# Editing a nanobody against a bacterial DUF2132 protein

The starting design is a nanobody (VHH) that sits against helices and loops of a bacterial DUF2132 domain-containing protein.

Target: MEQNSKDPLHGKRLDAILEELVDYYHGFEELGKQINIRCFNENPSINSSLKFLRKTDWARKKVESLYLYVLRQKKKKGLL

Starting nanobody: QVQLVESGGGLVQAGGSLRLSCAASESISSFYRMGWFRQAPGPEREFVATIRISRDTTYYRNSVKGRFTISRDNAKNTVYLQMNNMKPEDTAVYYCAASRSPKGIKVRWFDYWGQGTQVTVSS

Here is the predicted structure of the unmutated complex.
Amino acid sequence: MEQNSKDPLHGKRLDAILEELVDYYHGFEELGKQINIRCFNENPSINSSLKFLRKTDWARKKVESLYLYVLRQKKKKGLL
Amino acid sequence: QVQLVESGGGLVQAGGSLRLSCAASESISSFYRMGWFRQAPGPEREFVATIRISRDTTYYRNSVKGRFTISRDNAKNTVYLQMNNMKPEDTAVYYCAASRSPKGIKVRWFDYWGQGTQVTVSS
């Protein structure tokens, strides 16, 4: 387990990350343009996407990276 | 068969307020998202506001932010649009819409539509 000071997402649940991303992009269509994976583009749902992301490290890392990008954008716009 | 019925439209002076209601024929908790669109003279219905039913997350067209508020009452199977500080540019037919799809807020992702209610803002 990574230490809190080295992992900016430590303690942040993957389901919360995904929900925030889906809300930020107003749905899976726009999210799927950011990260082009089948679970976002074919019959997407939170549950099916979580199942895939939990077992697929490379996809989960892309989601986490996008989330950090989105947090930076929100901070610049004063939305945090 | 899902039915959405809008009410509350009418004539209002600029700066005034109106509240639209959209009554659904079934529990709104069965939908992923509900929202309001409007159509002035022109080819397309434009997005106004949406609410994600399970999370209460709202989103607004930039030109109505701070003036319009979407809300819901699950017990009445109703979604509302409170429109304050109205402008002549808000004149349109307003449509309630609902979706079971998590794909987006574009018109094509909404499967259920009301008949529309006219809103006219006089200057």

All structures and binding effects here are computed estimates, untested by experiment. Numbering is sequential along each chain, not a standard antibody scheme.

The nanobody's CDR2 loop faces the target's Glu19, Asp23 and His26. Its CDR3 pairs backbone to backbone with target Phe28 and Glu29 and brings positive charges to Glu29 and Glu30. Each mutant is made from, and compared with, the best design so far, called the working design.

## Ile105 to Thr, Arg108 to Met

In CDR3, Ile105 rests against target His26 and Arg108 forms a salt bridge with target Glu29. What happens with a smaller threonine and an uncharged methionine?

Prediction: The mutant ranks about level and is not kept. Thr105 only grazes His26, and Met108 makes no consistent contact. Neither original contact seems essential, perhaps because other CDR3 residues also hold Glu29.

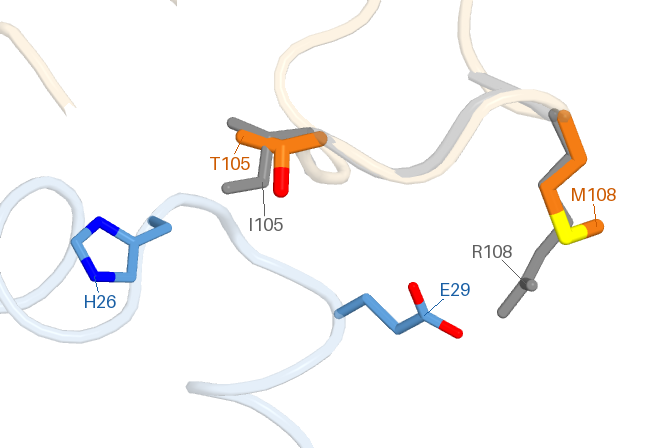
Ile105 to Thr and Arg108 to Met near target His26 and Glu29, with old side chains gray, new ones orange and target residues blue. In every panel, a dashed line is a polar contact in that particular model; the description keeps to bonds found in a majority of the models.

## Gly104 to Ala

Gly104 in CDR3 brushes target His26 and Gly27. What does an added methyl group do?

Prediction: It ranks far lower, with no reliable placement on the target. This spot may lack room for a side chain, or need a backbone shape that glycine adopts most easily.

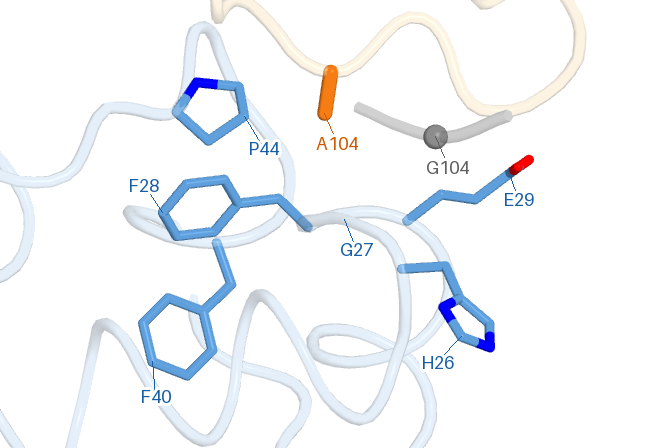
Gly104 to Ala, overlaid on the working design's pose, near target His26, Gly27, Phe28 and Glu29.

## Arg33 to Thr, Tyr59 to Ser

The nanobody's Arg33 (CDR1) lightly touches target His26 and Gly27, while Tyr59 (CDR2) lies against His26. How do two small polar replacements fare?

Prediction: The pair ranks lower. Thr33 has no lasting target contact, and Ser59 hardly reaches His26. Reduced packing there is a plausible cause, though either edit could be responsible.

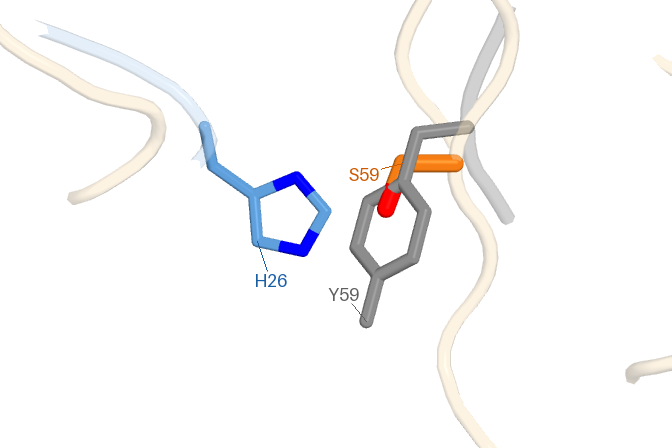
Tyr59 to Ser beside target His26.

## Arg55 to Tyr, Trp109 to Glu

Arg55 in CDR2 lies along target Glu19 and forms salt bridges with it and Asp23. Trp109 in CDR3 contacts and hydrogen-bonds to target Glu29. What follows from swapping both?

Prediction: The ranking falls far lower, and the binder's position becomes uncertain. Glu109 would put negative charge beside Glu29, a likely penalty, but its effect cannot be separated from that of Tyr55.

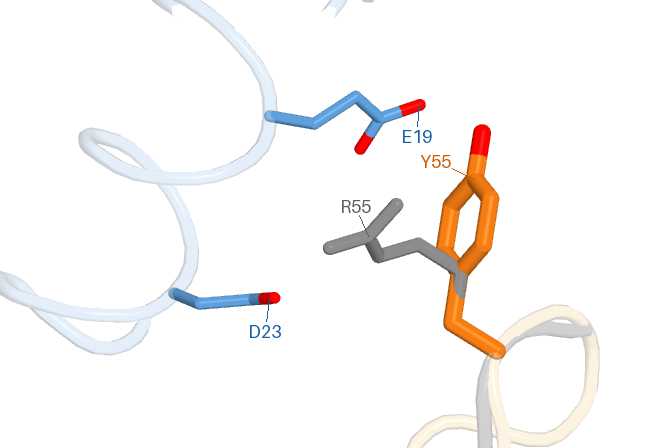
Arg55 to Tyr, overlaid on the working design's pose, near target Glu19 and Asp23.

## Tyr59 to Phe, Gly104 to Thr

Tyr59 leans on target His26, and Gly104 skims His26 and Gly27. What if the first loses its hydroxyl and the second gains a branched side chain?

Prediction: This mutant ranks far lower and finds no dependable pose. Since alanine at 104 was already costly, threonine could account for this, leaving the effect of Phe59 unknown.

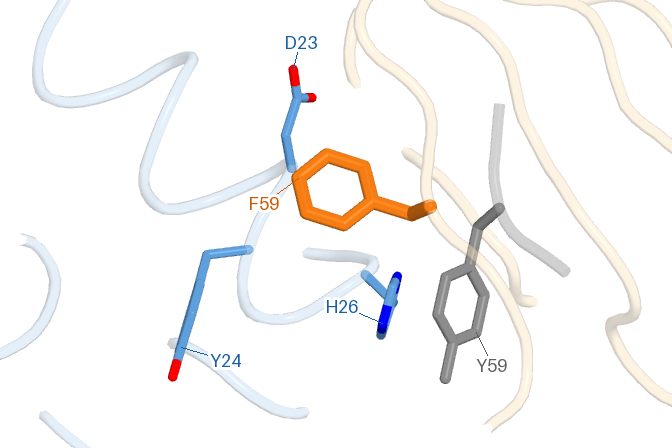
Tyr59 to Phe near target Asp23, Tyr24 and His26.

## Lys103 to Ser, Lys106 to Arg

In CDR3, Lys103 makes backbone hydrogen bonds with target Phe28 and Glu29 and rests on Pro44. Lys106 forms salt bridges with target Glu29 and Glu30, near the like-charged Lys33. How do serine and arginine compare?

Prediction: Together they rank far lower. Ser103 keeps the backbone bonds but loses Pro44, and Arg106 bridges only to Glu29. Either loss may contribute, and backbone pairing alone seems insufficient.

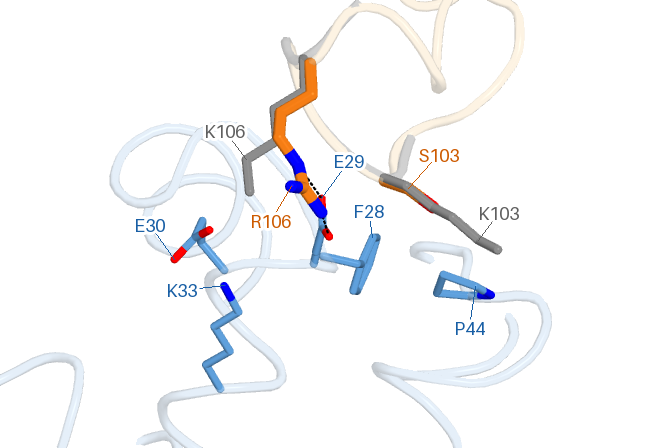
Lys103 to Ser and Lys106 to Arg near target Phe28, Glu29, Glu30, Lys33 and Pro44.

## Tyr32 to Phe, Arg55 to Asn

Tyr32 in CDR1 grazes target Val22, and Arg55 pairs with target Glu19 and Asp23. What comes of removing a hydroxyl and a charge?

Prediction: The mutant ranks higher and becomes the working design. Phe32 still only brushes Val22, while Asn55 trades the salt bridges for a hydrogen bond to Asp23. These contacts do not explain the gain, and neither edit can be credited alone.

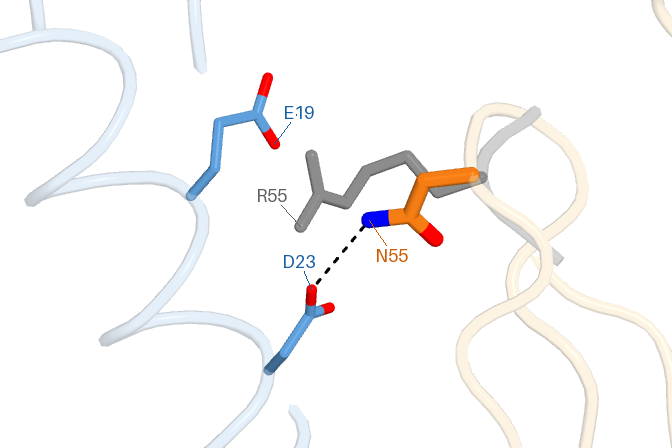
Arg55 to Asn near target Glu19 and Asp23.

## Pro102 to Gln

Pro102 in CDR3 sits against target Phe28 and shares a backbone hydrogen bond with it. What does a longer, polar side chain do here?

Prediction: Glutamine ranks higher and is carried forward. It keeps both Phe28 contacts, reaches target Ser45 and hydrogen-bonds to the backbone of Ile46. That extra anchor, which proline's side chain cannot offer, probably explains the gain. In this design, Phe32 also lies against Ile46.

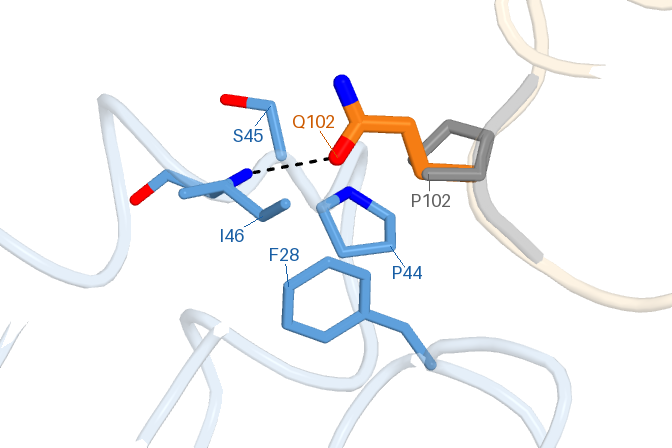
Pro102 to Gln near target Phe28, Pro44, Ser45 and Ile46.

## Arg33 to Leu

The nanobody's Arg33 has only glancing contact with target His26 and Gly27. How does hydrophobic leucine compare?

Prediction: Leucine ranks far lower. It makes no persistent target contact, although Lys106 gains packing against target Glu29. The contacts explain little, but arginine may support the binding loops or complement the acidic surface.

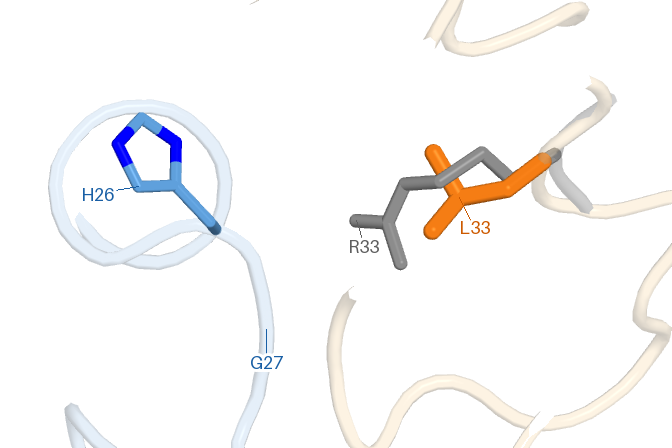
Arg33 to Leu near target His26 and Gly27.

## Asn55 to His

Asn55 hydrogen-bonds to target Asp23. What changes with a histidine ring?

Prediction: The ranking is essentially unchanged, and asparagine stays. His55 also bonds to Asp23, suggesting that either polar side chain can do this job.

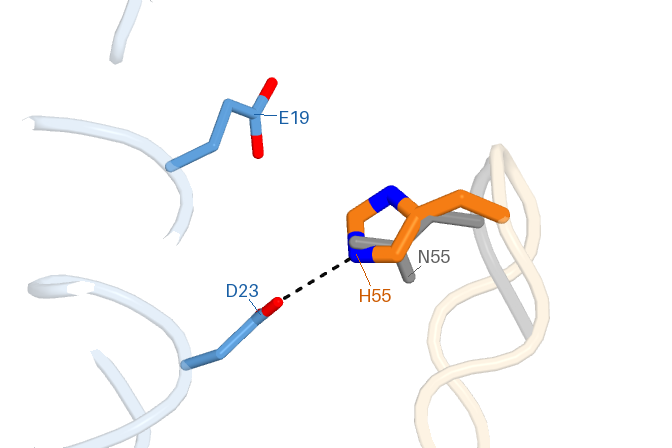
Asn55 to His near target Glu19 and Asp23.

## Phe32 to Tyr

Phe32 rests against target Ile46. What happens when its hydroxyl returns?

Prediction: The mutant ranks far lower. Tyr32 loses Ile46 and merely skims target Val22. The hydroxyl probably fits poorly beside these hydrophobic residues, at least with Asn55 and Gln102 present.

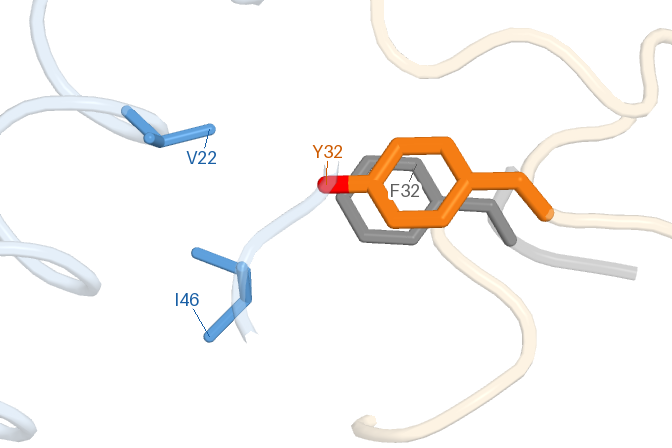
Phe32 to Tyr near target Val22 and Ile46.

## Arg52 to Ile

Arg52 in CDR2 forms salt bridges with target Glu19 and Asp23. How does a shorter, nonpolar residue fare?

Prediction: It ranks far lower, and the complex cannot be modeled with confidence. With position 55 already neutral, the two acids probably lose their remaining charge partner.

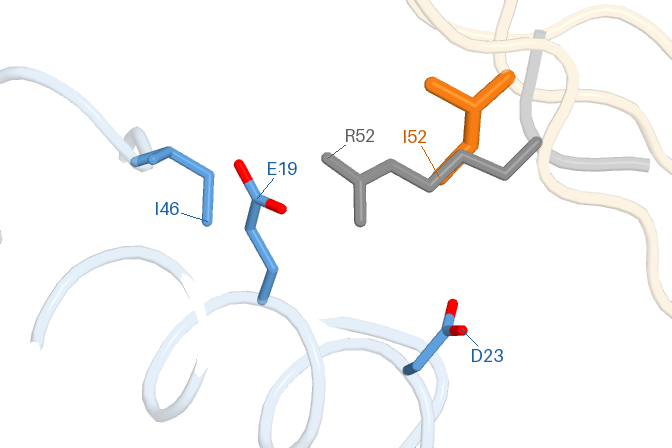
Arg52 to Ile near target Glu19, Asp23 and Ile46.

## Phe32 to Pro

Phe32 lays its aromatic ring against target Ile46. What does proline do in its place?

Prediction: Proline ranks far lower. It has no regular target contact, and Gln102 loses its hold on target Ser45 and Ile46. The phenyl ring may therefore help seat the glutamine, though proline could also distort CDR1.

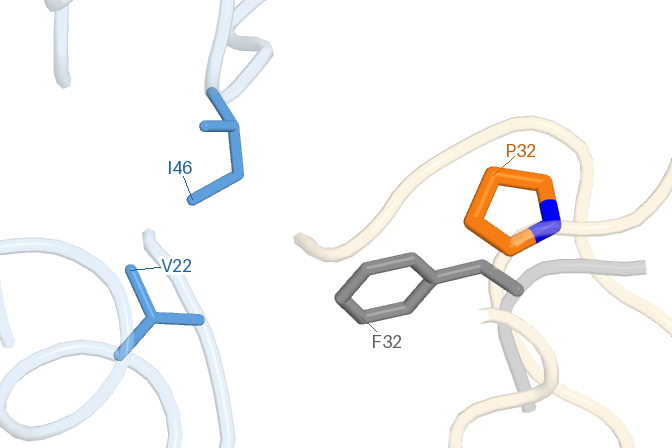
Phe32 to Pro near target Val22 and Ile46.

## Tyr59 to Trp, Lys103 to Asp

Tyr59 contacts target His26, while Lys103 touches target Pro44 and bonds to the Phe28 and Glu29 backbone. What do a larger ring and a reversed charge bring?

Prediction: Ranking far lower, the mutant has no trustworthy pose. Asp103 may repel Glu29 and would offer Pro44 less packing, or Trp59 may be too bulky.

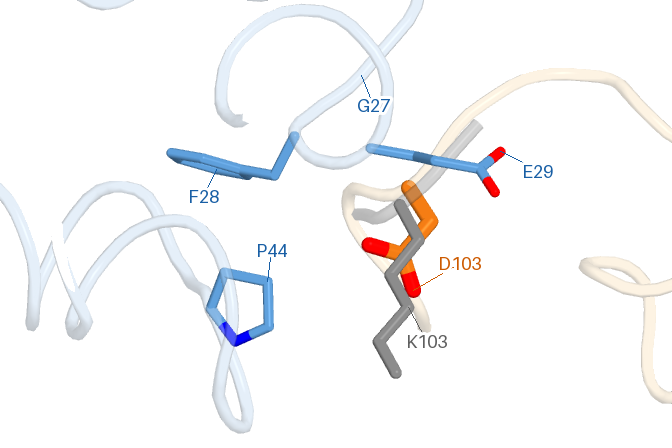
Lys103 to Asp, overlaid on the working design's pose, near target Gly27, Phe28, Glu29 and Pro44.

## Phe32 to Tyr, Arg108 to Glu

Phe32 contacts target Ile46, and Arg108 pairs with target Glu29. How does adding a hydroxyl combine with reversing a charge?

Prediction: The combination ranks far lower, and its placement is unclear. Tyr32 was already damaging alone, so added repulsion between Glu108 and Glu29 is plausible but unproven.

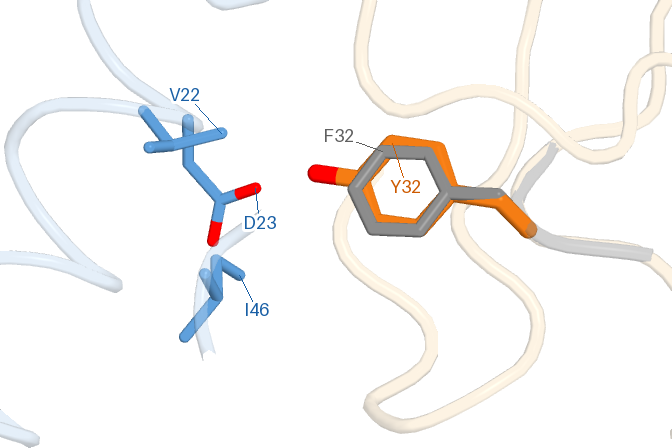
Phe32 to Tyr, overlaid on the working design's pose, near target Val22, Asp23 and Ile46.

## Tyr59 to Asp

Tyr59 sets its ring against target His26. What happens with a short acidic side chain?

Prediction: Aspartate ranks far lower and yields no convincing pose. It probably sacrifices ring packing while bringing negative charge near target Asp23.

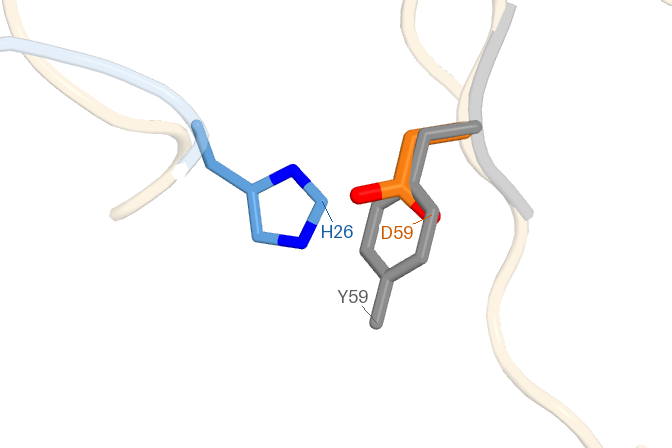
Tyr59 to Asp beside target His26.

## What this target wants from a binder

The best design carries Tyr32 to Phe, Arg55 to Asn and Pro102 to Gln. It ranks far higher than the start, with a confidently predicted interface.

Final nanobody: QVQLVESGGGLVQAGGSLRLSCAASESISSFFRMGWFRQAPGPEREFVATIRISNDTTYYRNSVKGRFTISRDNAKNTVYLQMNNMKPEDTAVYYCAASRSQKGIKVRWFDYWGQGTQVTVSS

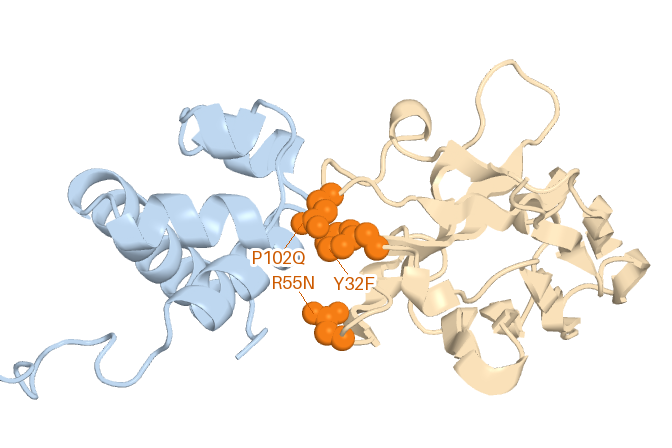
The final complex, with the target pale blue, the binder pale orange and side chains that differ from the start as orange spheres.

At the target's Glu19 and Asp23, the predictions favor a positive partner, Arg52, alongside a hydrogen-bond donor at 55, either asparagine or histidine. The binder's Thr57, never edited, also bonds to Asp23. At target Ile46, they favor the nonpolar ring of Phe32, with Gln102 reaching the backbone.

Around target residues 26 to 29, they favor keeping the binder's Tyr59 against His26, Arg33 nearby, and glycine at 104 beside the backbone pairing of 102 and 103. Lys103, Lys106 and Trp109 are worth retaining, though they changed only in paired edits. Ile105 and Arg108 appear more tolerant.

The predictions argue against a side chain at 104, tyrosine or proline at 32, and swapping Arg33 or Arg52 for hydrophobic residues. Every mutant that introduces an acid also ranks far lower, although only Asp59 shows this in isolation.